Mutants of a nanobody designed against an actinomycete nitrate reductase

The starting design was a 122-residue nanobody (VHH), modelled with its CDR3 running alongside a strand of nitrate reductase from Actinomycetes and its CDR1 resting against a helix. The target sequence may represent a single domain of the enzyme. All structures and outcomes reported here came from computation, and none was measured in an assay.

Target sequence: MAAPPFPGILGGSARDGDRARRASELADLVRTTLELPDEAAVTVSQLACREPGCPPVETVIAVLGPDGRRWTIHRPLADVDDALVVGLLRNDPEGDTHA

Starting design: ELQLVESGGGLVQAGGSLTVSCAASGRTSGINWMAWSRQAPGKERELVAGINRGGEIDYADTVKGRFTISRDNAKNTLYLQMNSLKPEDTAMYYCAAVAGEPGGGRGGSLYWGQGTQVTVSG

In silico complex, binder last:
Amino acid sequence: MAAPPFPGILGGSARDGDRARRASELADLVRTTLELPDEAAVTVSQLACREPGCPPVETVIAVLGPDGRRWTIHRPLADVDDALVVGLLRNDPEGDTHA
Amino acid sequence: ELQLVESGGGLVQAGGSLTVSCAASGRTSGINWMAWSRQAPGKERELVAGINRGGEIDYADTVKGRFTISRDNAKNTLYLQMNSLKPEDTAMYYCAAVAGEPGGGRGGSLYWGQGTQVTVSG
């Protein structure tokens, strides 16, 4: 049984709406930069770090699937710059230059 | 974990020069892209310059011709030579590097340091 969406979902929280919009924009940037299909499963999440000495939050970008890749940016999602993301995605730390 | 430590910041007169450095230590294998970003109070952070392991360099338009990025791969050290400094170059300068996650895996992480303050007085 598929339940309908809950009525009264708050659309007035600017912070939650802005974060969701930014996550969707970054996922599209990832698909474009890596030349992935539109249906590629890309997630962009902001995670709290619970360990001492960690930054309070970090942004995780993941391309899901058997050849999946994961990137971590030690900044809140709101502060993530498109140019930094492109630099991160194009400069694989293991030196893969044959893709 | 990978650690990045910036140094060389300070107070300098407009028109002057300054070199900032960034030493990478810890898990330094596989570092590819290294970069400088800066953030002035009340402003958004901006990428200043980046350089990858193959030597490809990119500069922000605001610093082209005045700043030079370089790296010493043997020492895992990144440099930014700043010439013809202007008051608007005043900012906290952050070193950034792309490296692999602890324990392996595909992809990488962007690390950066605590920053070094550059203040240009006019």

Residues were numbered sequentially along each chain, not by an antibody scheme. In CDR3, G108 formed backbone hydrogen bonds with target R70 and T72, and L110 formed one with T72 while its side chain lay against target I73 and L84. Nearby, binder V98, R106, S109 and Y111 added side-chain contacts. The target helix, around A83 to N91, was met by N32 and W33 of CDR1, N52 of CDR2, and framework residues L47 and W112. Each mutant was made from and compared with the reference, meaning the best design up to that point, initially the starting design.

The mutation W to N at position 33, in CDR1, ranked lower than the reference. The tryptophan had covered target L84, G87 and N91, and with asparagine the binder could not be placed reliably. A small polar amide probably could not replace the broad ring on this partly hydrophobic helix face.

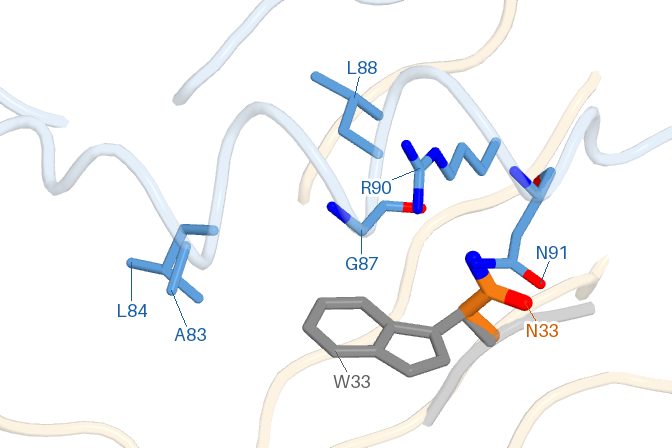
W to N at position 33, overlaid on the reference pose, with the old side chain gray, the new one orange and target residues including L84, G87 and N91 blue. The close-ups each come from a single predicted structure, whose polar contacts are dashed; the text follows the consensus of the predictions, so the two can differ.

G to I at position 107, in CDR3, was predicted to be damaging. The glycine had made only glancing contact with target R70, W71, D92 and P93, and the mutant gave no dependable binding geometry. Isoleucine may have crowded this space or restricted a backbone shape available to glycine.

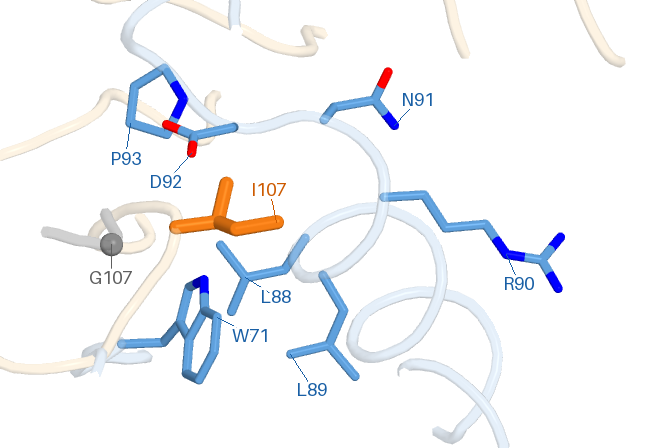
G to I at position 107, overlaid on the reference pose near target W71, D92 and P93.

With N to H at position 32 in CDR1 and G to V at position 100 in CDR3, computed binding went down. N32 had rested against target N91, and G100 had grazed target P93. The mutant's placement was uncertain, and although both mutations added bulk, neither could be blamed separately.

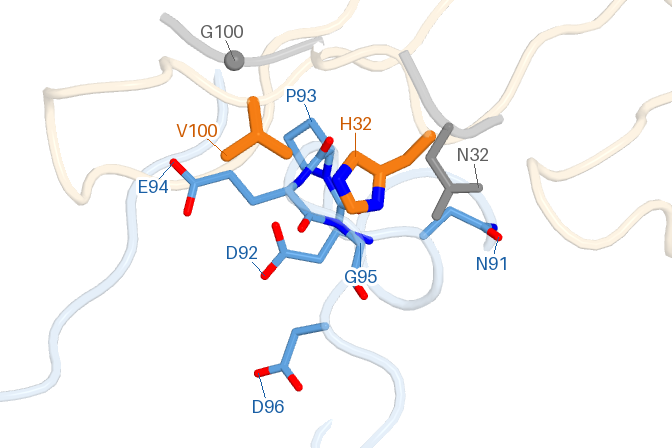
N to H at position 32 and G to V at position 100, overlaid on the reference pose near target N91 and P93.

Combining N to F at position 52 in CDR2 with G to P at position 108 in CDR3 had a negative predicted effect. N52 had hydrogen-bonded to target N91, and G108 had paired with the backbone of target R70 and T72. No reliable complex emerged. Proline lacks the amide hydrogen used in strand pairing and phenylalanine has no polar side-chain group, so either could have contributed.

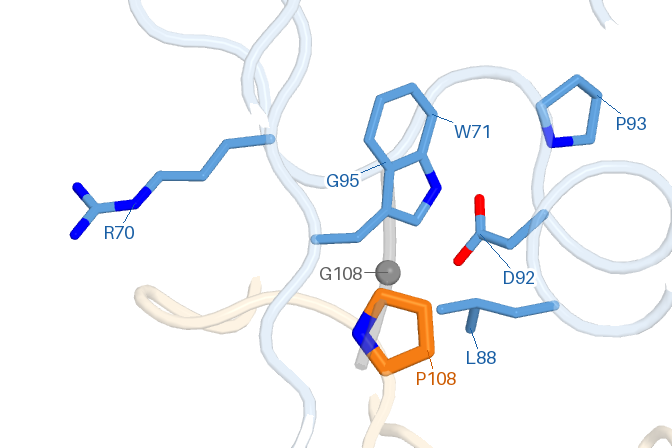
G to P at position 108, shown with target R70, W71, L88 and D92.

W to V at position 33 was predicted to diminish binding. The tryptophan's contacts with target L84, G87 and N91 gave way to a poorly defined complex. Since both valine and asparagine ranked lower, the site appeared to need a large, flat side chain, and hydrophobicity alone seemed insufficient.

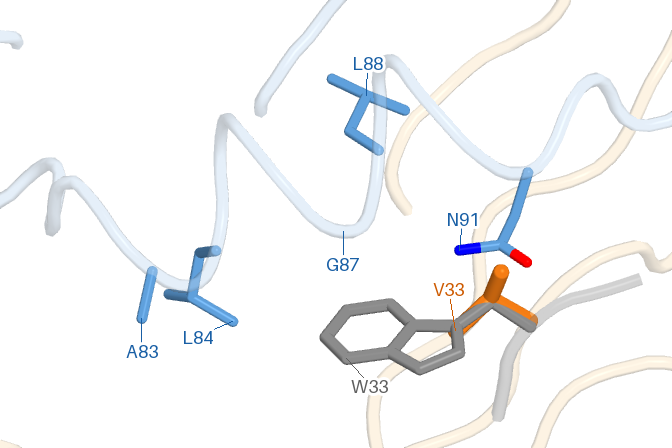
W to V at position 33, overlaid on the reference pose near target L84, G87 and N91.

G to S at position 30, in CDR1, was predicted to be advantageous. Both residues only brushed target P93, so the local contact did not explain the gain. Elsewhere, binder N32 came to rest against target P93, and framework R45 against target D81. Serine may have steadied the loop by being less flexible than glycine. This mutant became the reference.

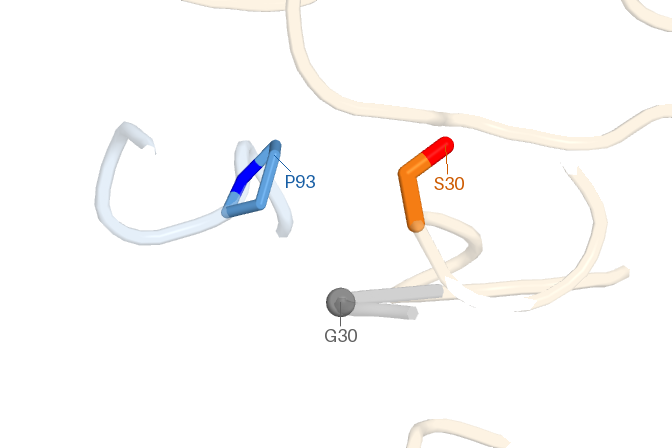
G to S at position 30, shown with target P93.

Computed binding went up with E to N at position 101, in CDR3. The glutamate had hydrogen-bonded to target T72, whereas the asparagine bonded to the backbone of target R70. Binder W33 gained contact with target L88, although W112 lost contact with target I73 and G113 lost a backbone hydrogen bond to target R75. The shorter, neutral amide, which can both donate and accept hydrogen bonds, may have suited the strand edge better. N101 joined S30 in the reference.

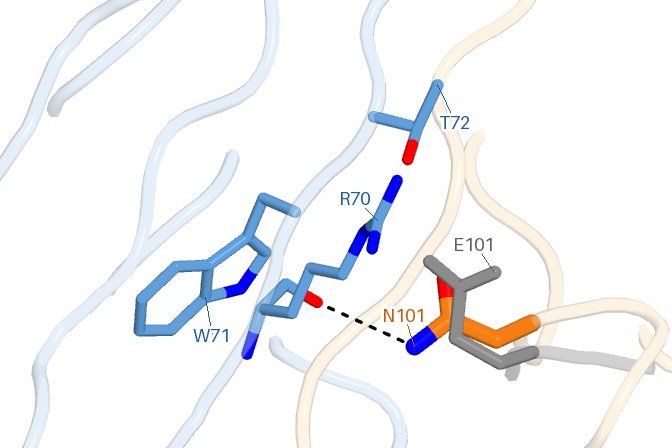
E to N at position 101, shown with target R70, W71 and T72.

The mutant carrying Y to G at position 111, in CDR3, ranked far lower. The tyrosine had lain against target H74, and without it the binder had no well-defined position. Glycine removed the aromatic surface and probably also loosened the backbone next to the paired segment.

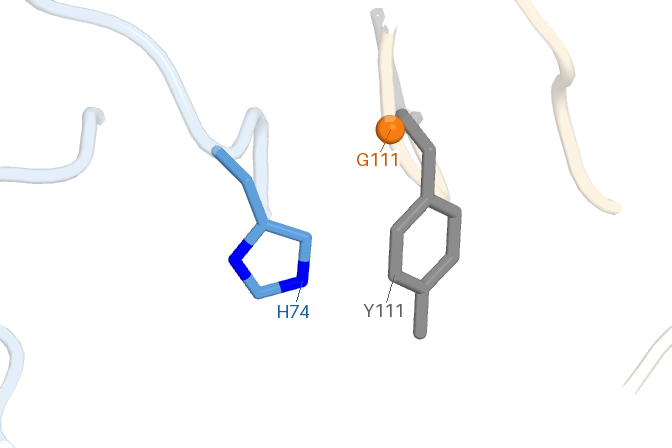
Y to G at position 111, overlaid on the reference pose near target H74.

Together, R to G at position 53 in CDR2 and R to S at position 106 in CDR3 were predicted to be severely damaging. R53 had no persistent target contact. R106 had formed a salt bridge with target D67, leaned on target R69 despite their like charges, and paired with the backbone of target R70. The mutant could not be positioned with confidence. Loss of R106 was the likelier cause, but the pair did not isolate it.

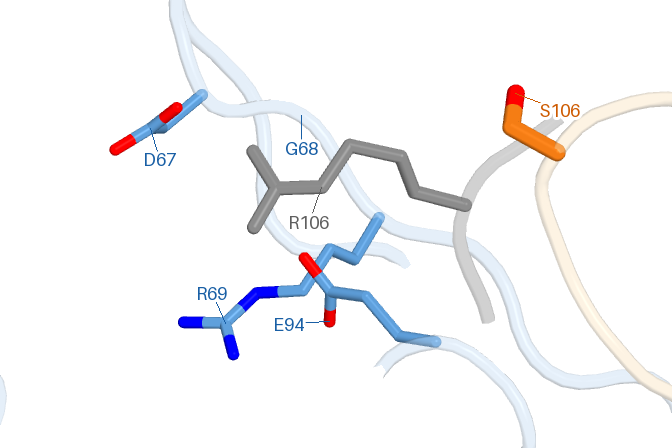
R to S at position 106, overlaid on the reference pose near target D67 and R69.

N to S at position 32 was predicted to be tolerated, ranking about level with the reference. Serine kept the hydrogen bond to the backbone of target N91 and sat against N91 and P93. Binder G113 regained its bond to target R75, while W33 lost contact with target L88. Either small polar residue seemed adequate here, and the reference retained N32.

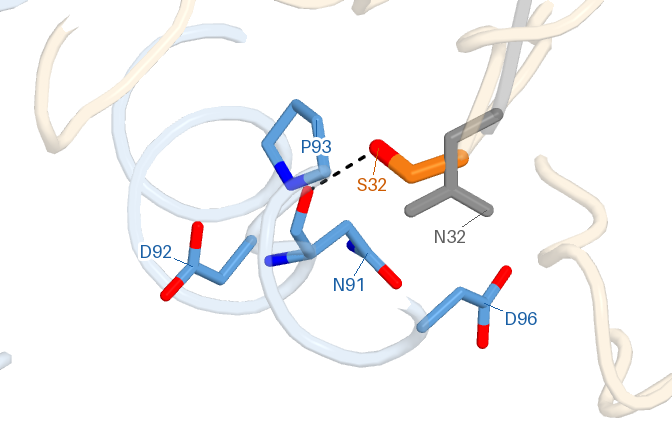
N to S at position 32, shown with target N91 and P93.

W to N at position 33, now made alongside S30 and N101, sent computed binding sharply down. In this reference the ring had spanned target L84, G87, L88 and N91, and its replacement again left the complex unresolved. The gains at other positions had apparently not reduced the need to cover the helix.

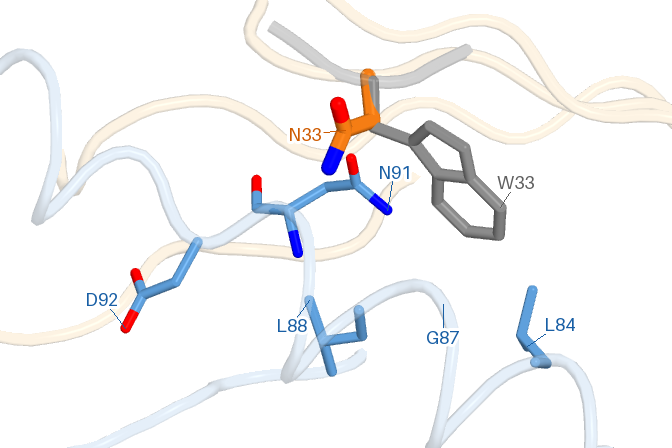
W to N at position 33, overlaid on the reference pose near target L84, G87, L88 and N91.

For G to A at position 108, the predicted effect was negative. Alanine preserved the backbone bonds to target R70 and T72 and added contact with target D92, while binder W33 lost contact with target L88. Even a methyl group may have been awkward beside the aspartate, so that the added contact reflected crowding more than a better fit.

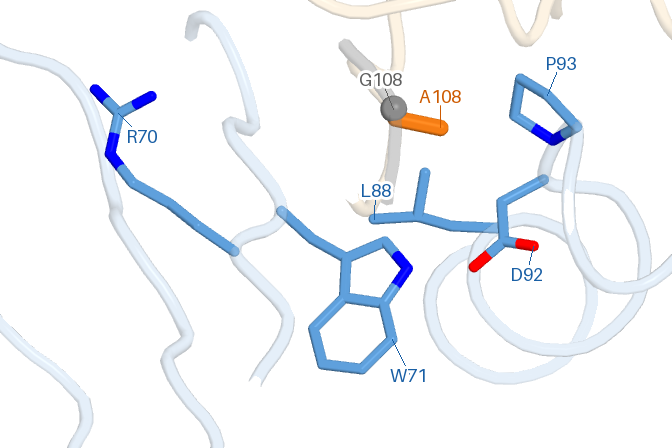
G to A at position 108, shown with target R70, L88 and D92.

A mutant with N to Q at position 101 and G to A at position 108 ranked lower. Glutamine kept the hydrogen bond to the backbone of target R70, and alanine again stayed paired with the strand while touching target D92. Binder W33 lost contact with target L88, and R106 lost its backbone bond to target R70. Alanine alone had already lowered the ranking, so the longer amide offered no rescue, though its own effect remained unclear.

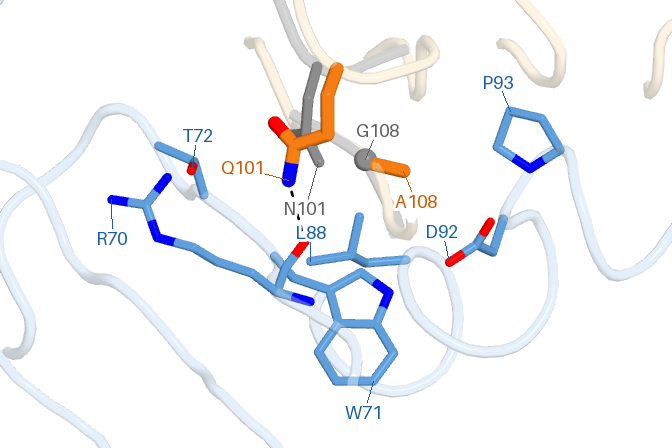
G to A at position 108 and N to Q at position 101, shown with target R70, T72 and D92.

The CDR2 pair N to T at position 52 and G to D at position 54 was predicted to boost binding. Threonine made only slight contact with target N91, to which the asparagine had hydrogen-bonded, and position 54 had no lasting target contact before or after. Framework W112 gained contact with target I73 and a backbone hydrogen bond to target R75, while binder W33 lost target L88. The mutated residues' own contacts did not account for the improvement, which may have come from a small shift in how the binder sat. Neither could be credited alone, and both were carried into the reference.

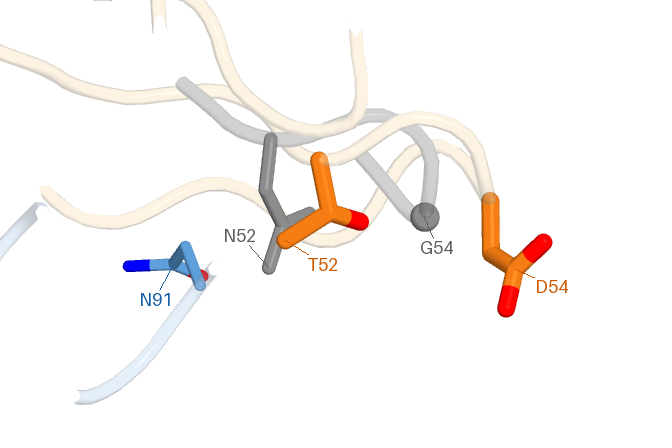
N to T at position 52 and G to D at position 54, shown with target N91.

L to F at position 110, in CDR3, had a strongly negative predicted effect. The leucine had paired with the backbone of target T72 and H74 while its side chain nestled among target I73, L84 and L88, linking the strand and helix surfaces. Phenylalanine yielded no trustworthy arrangement. Although also hydrophobic, its rigid ring was probably too large or poorly shaped for this recess.

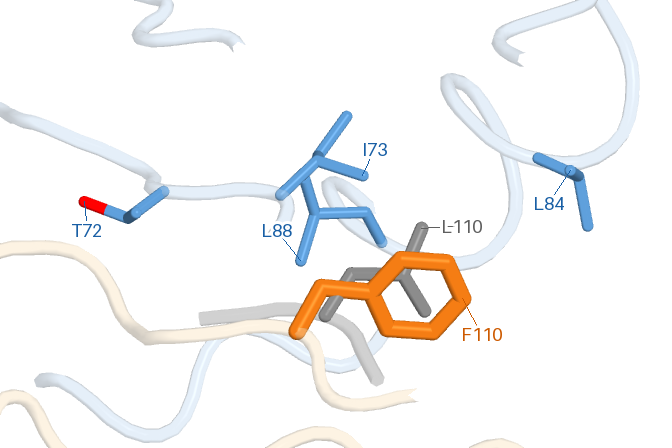
L to F at position 110, shown with target T72, I73, L84 and L88.

When G to H at position 108 was combined with L to N at position 110, computed binding went down steeply. The original residues had supplied backbone bonds to target R70, T72 and H74, and the mutant had no settled orientation. Histidine plausibly crowded the strand, while asparagine would bring a polar group to the hydrophobic patch of target I73, L84 and L88. Their shares could not be separated.

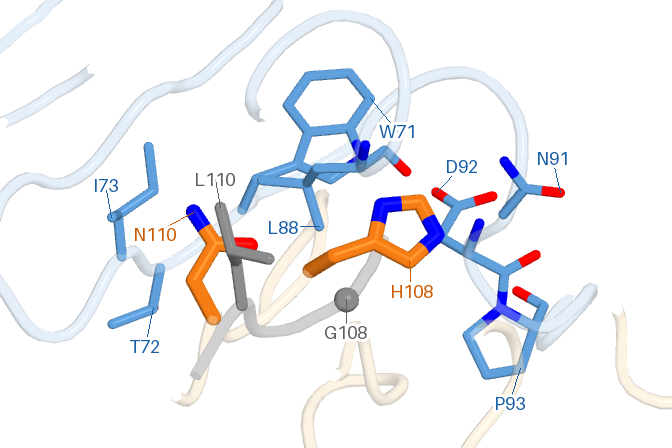
L to N at position 110 and G to H at position 108, overlaid on the reference pose near target W71, I73, L88 and D92.

On its own, G to L at position 108 ranked far below the reference. Where glycine had paired with target R70 and T72, leucine left the binding mode undetermined. Together with the milder penalty for alanine, this suggested that the position had little room for a side chain.

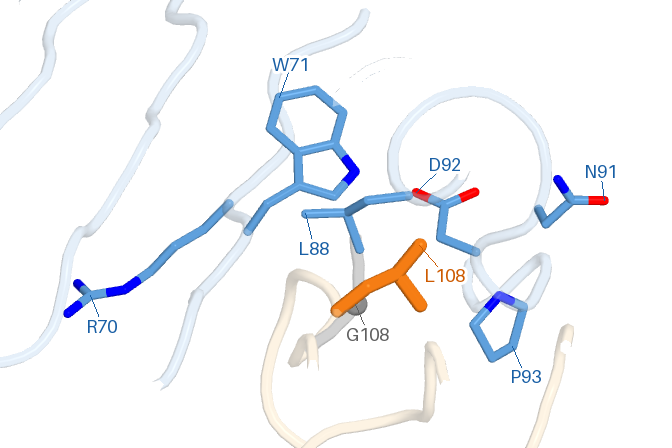
G to L at position 108, overlaid on the reference pose near target W71, L88 and D92.

G to R at position 100, in CDR3, left computed binding essentially unchanged. Arginine lay against target P93, which glycine had only skimmed, and framework L47 gained contact with target A83. The site apparently had room for a long, flexible side chain, but the added contacts brought no clear benefit, and G100 was kept.

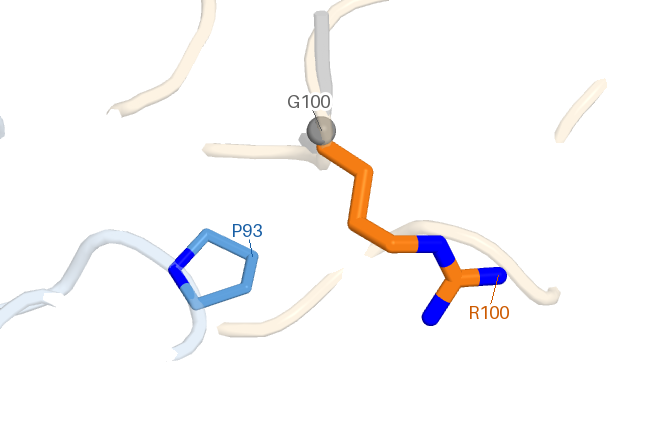
G to R at position 100, shown with target P93.

S to T at position 109, in CDR3, was predicted to diminish binding. Serine had lightly touched target T72, H74 and L88, whereas threonine pressed more closely on T72 and H74. Binder N32, W33 and L47 gained contacts with target N91, L84 and A83, respectively, but framework R45 lost its salt bridge with target D81. The extra methyl group may have shifted the binder enough to trade that charge pair for less useful contacts. The reference kept S109.

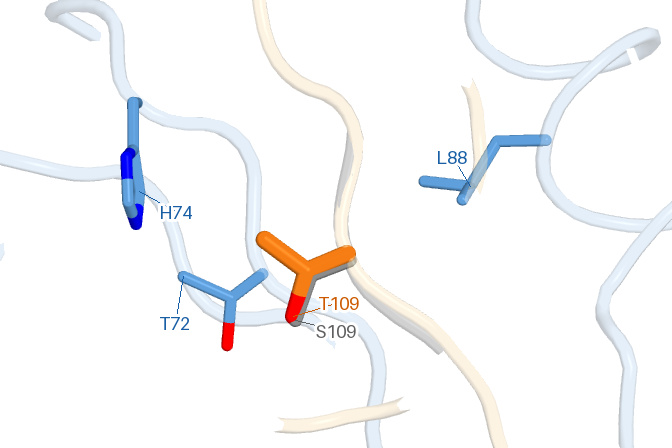
S to T at position 109, shown with target T72, H74 and L88.

The best design overall carried G to S at position 30, N to T at position 52, G to D at position 54 and E to N at position 101. It ranked far higher than the starting design, and its interface was predicted with moderate confidence.

Final design: ELQLVESGGGLVQAGGSLTVSCAASGRTSSINWMAWSRQAPGKERELVAGITRDGEIDYADTVKGRFTISRDNAKNTLYLQMNSLKPEDTAMYYCAAVAGNPGGGRGGSLYWGQGTQVTVSG

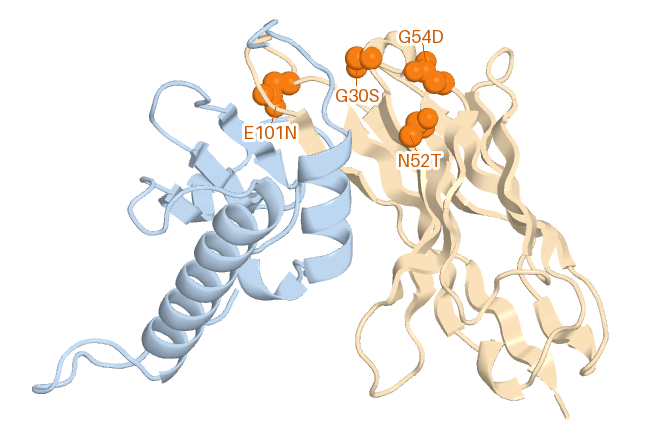
The whole final complex, with the target pale blue, the binder pale orange and side chains that differ from the start as orange spheres.

Overall, the predictions favored a binder whose CDR3 paired with the target backbone from R70 to H74 while neighboring side chains covered the helix. On the binder, this called for glycine at 108, leucine at 110 against target I73, L84 and L88, tyrosine at 111 against target H74, and the broad ring of tryptophan at 33. Serine was preferred to threonine at 109, and asparagine to glutamate at 101. In the final model, support came from V98 against target L88 and D92, W112 against target I73, R75 and L84, and salt bridges from binder R45 and R106 to target D81 and D96, respectively. Binder S30 and the T52 and D54 pair were favored despite little direct contact, while position 32 accepted serine and position 100 accepted arginine. The predictions argued against shrinking the aromatic residues at 33 and 111, adding a side chain at 108, or enlarging 110 to a ring, and less directly against giving up the arginine salt bridges.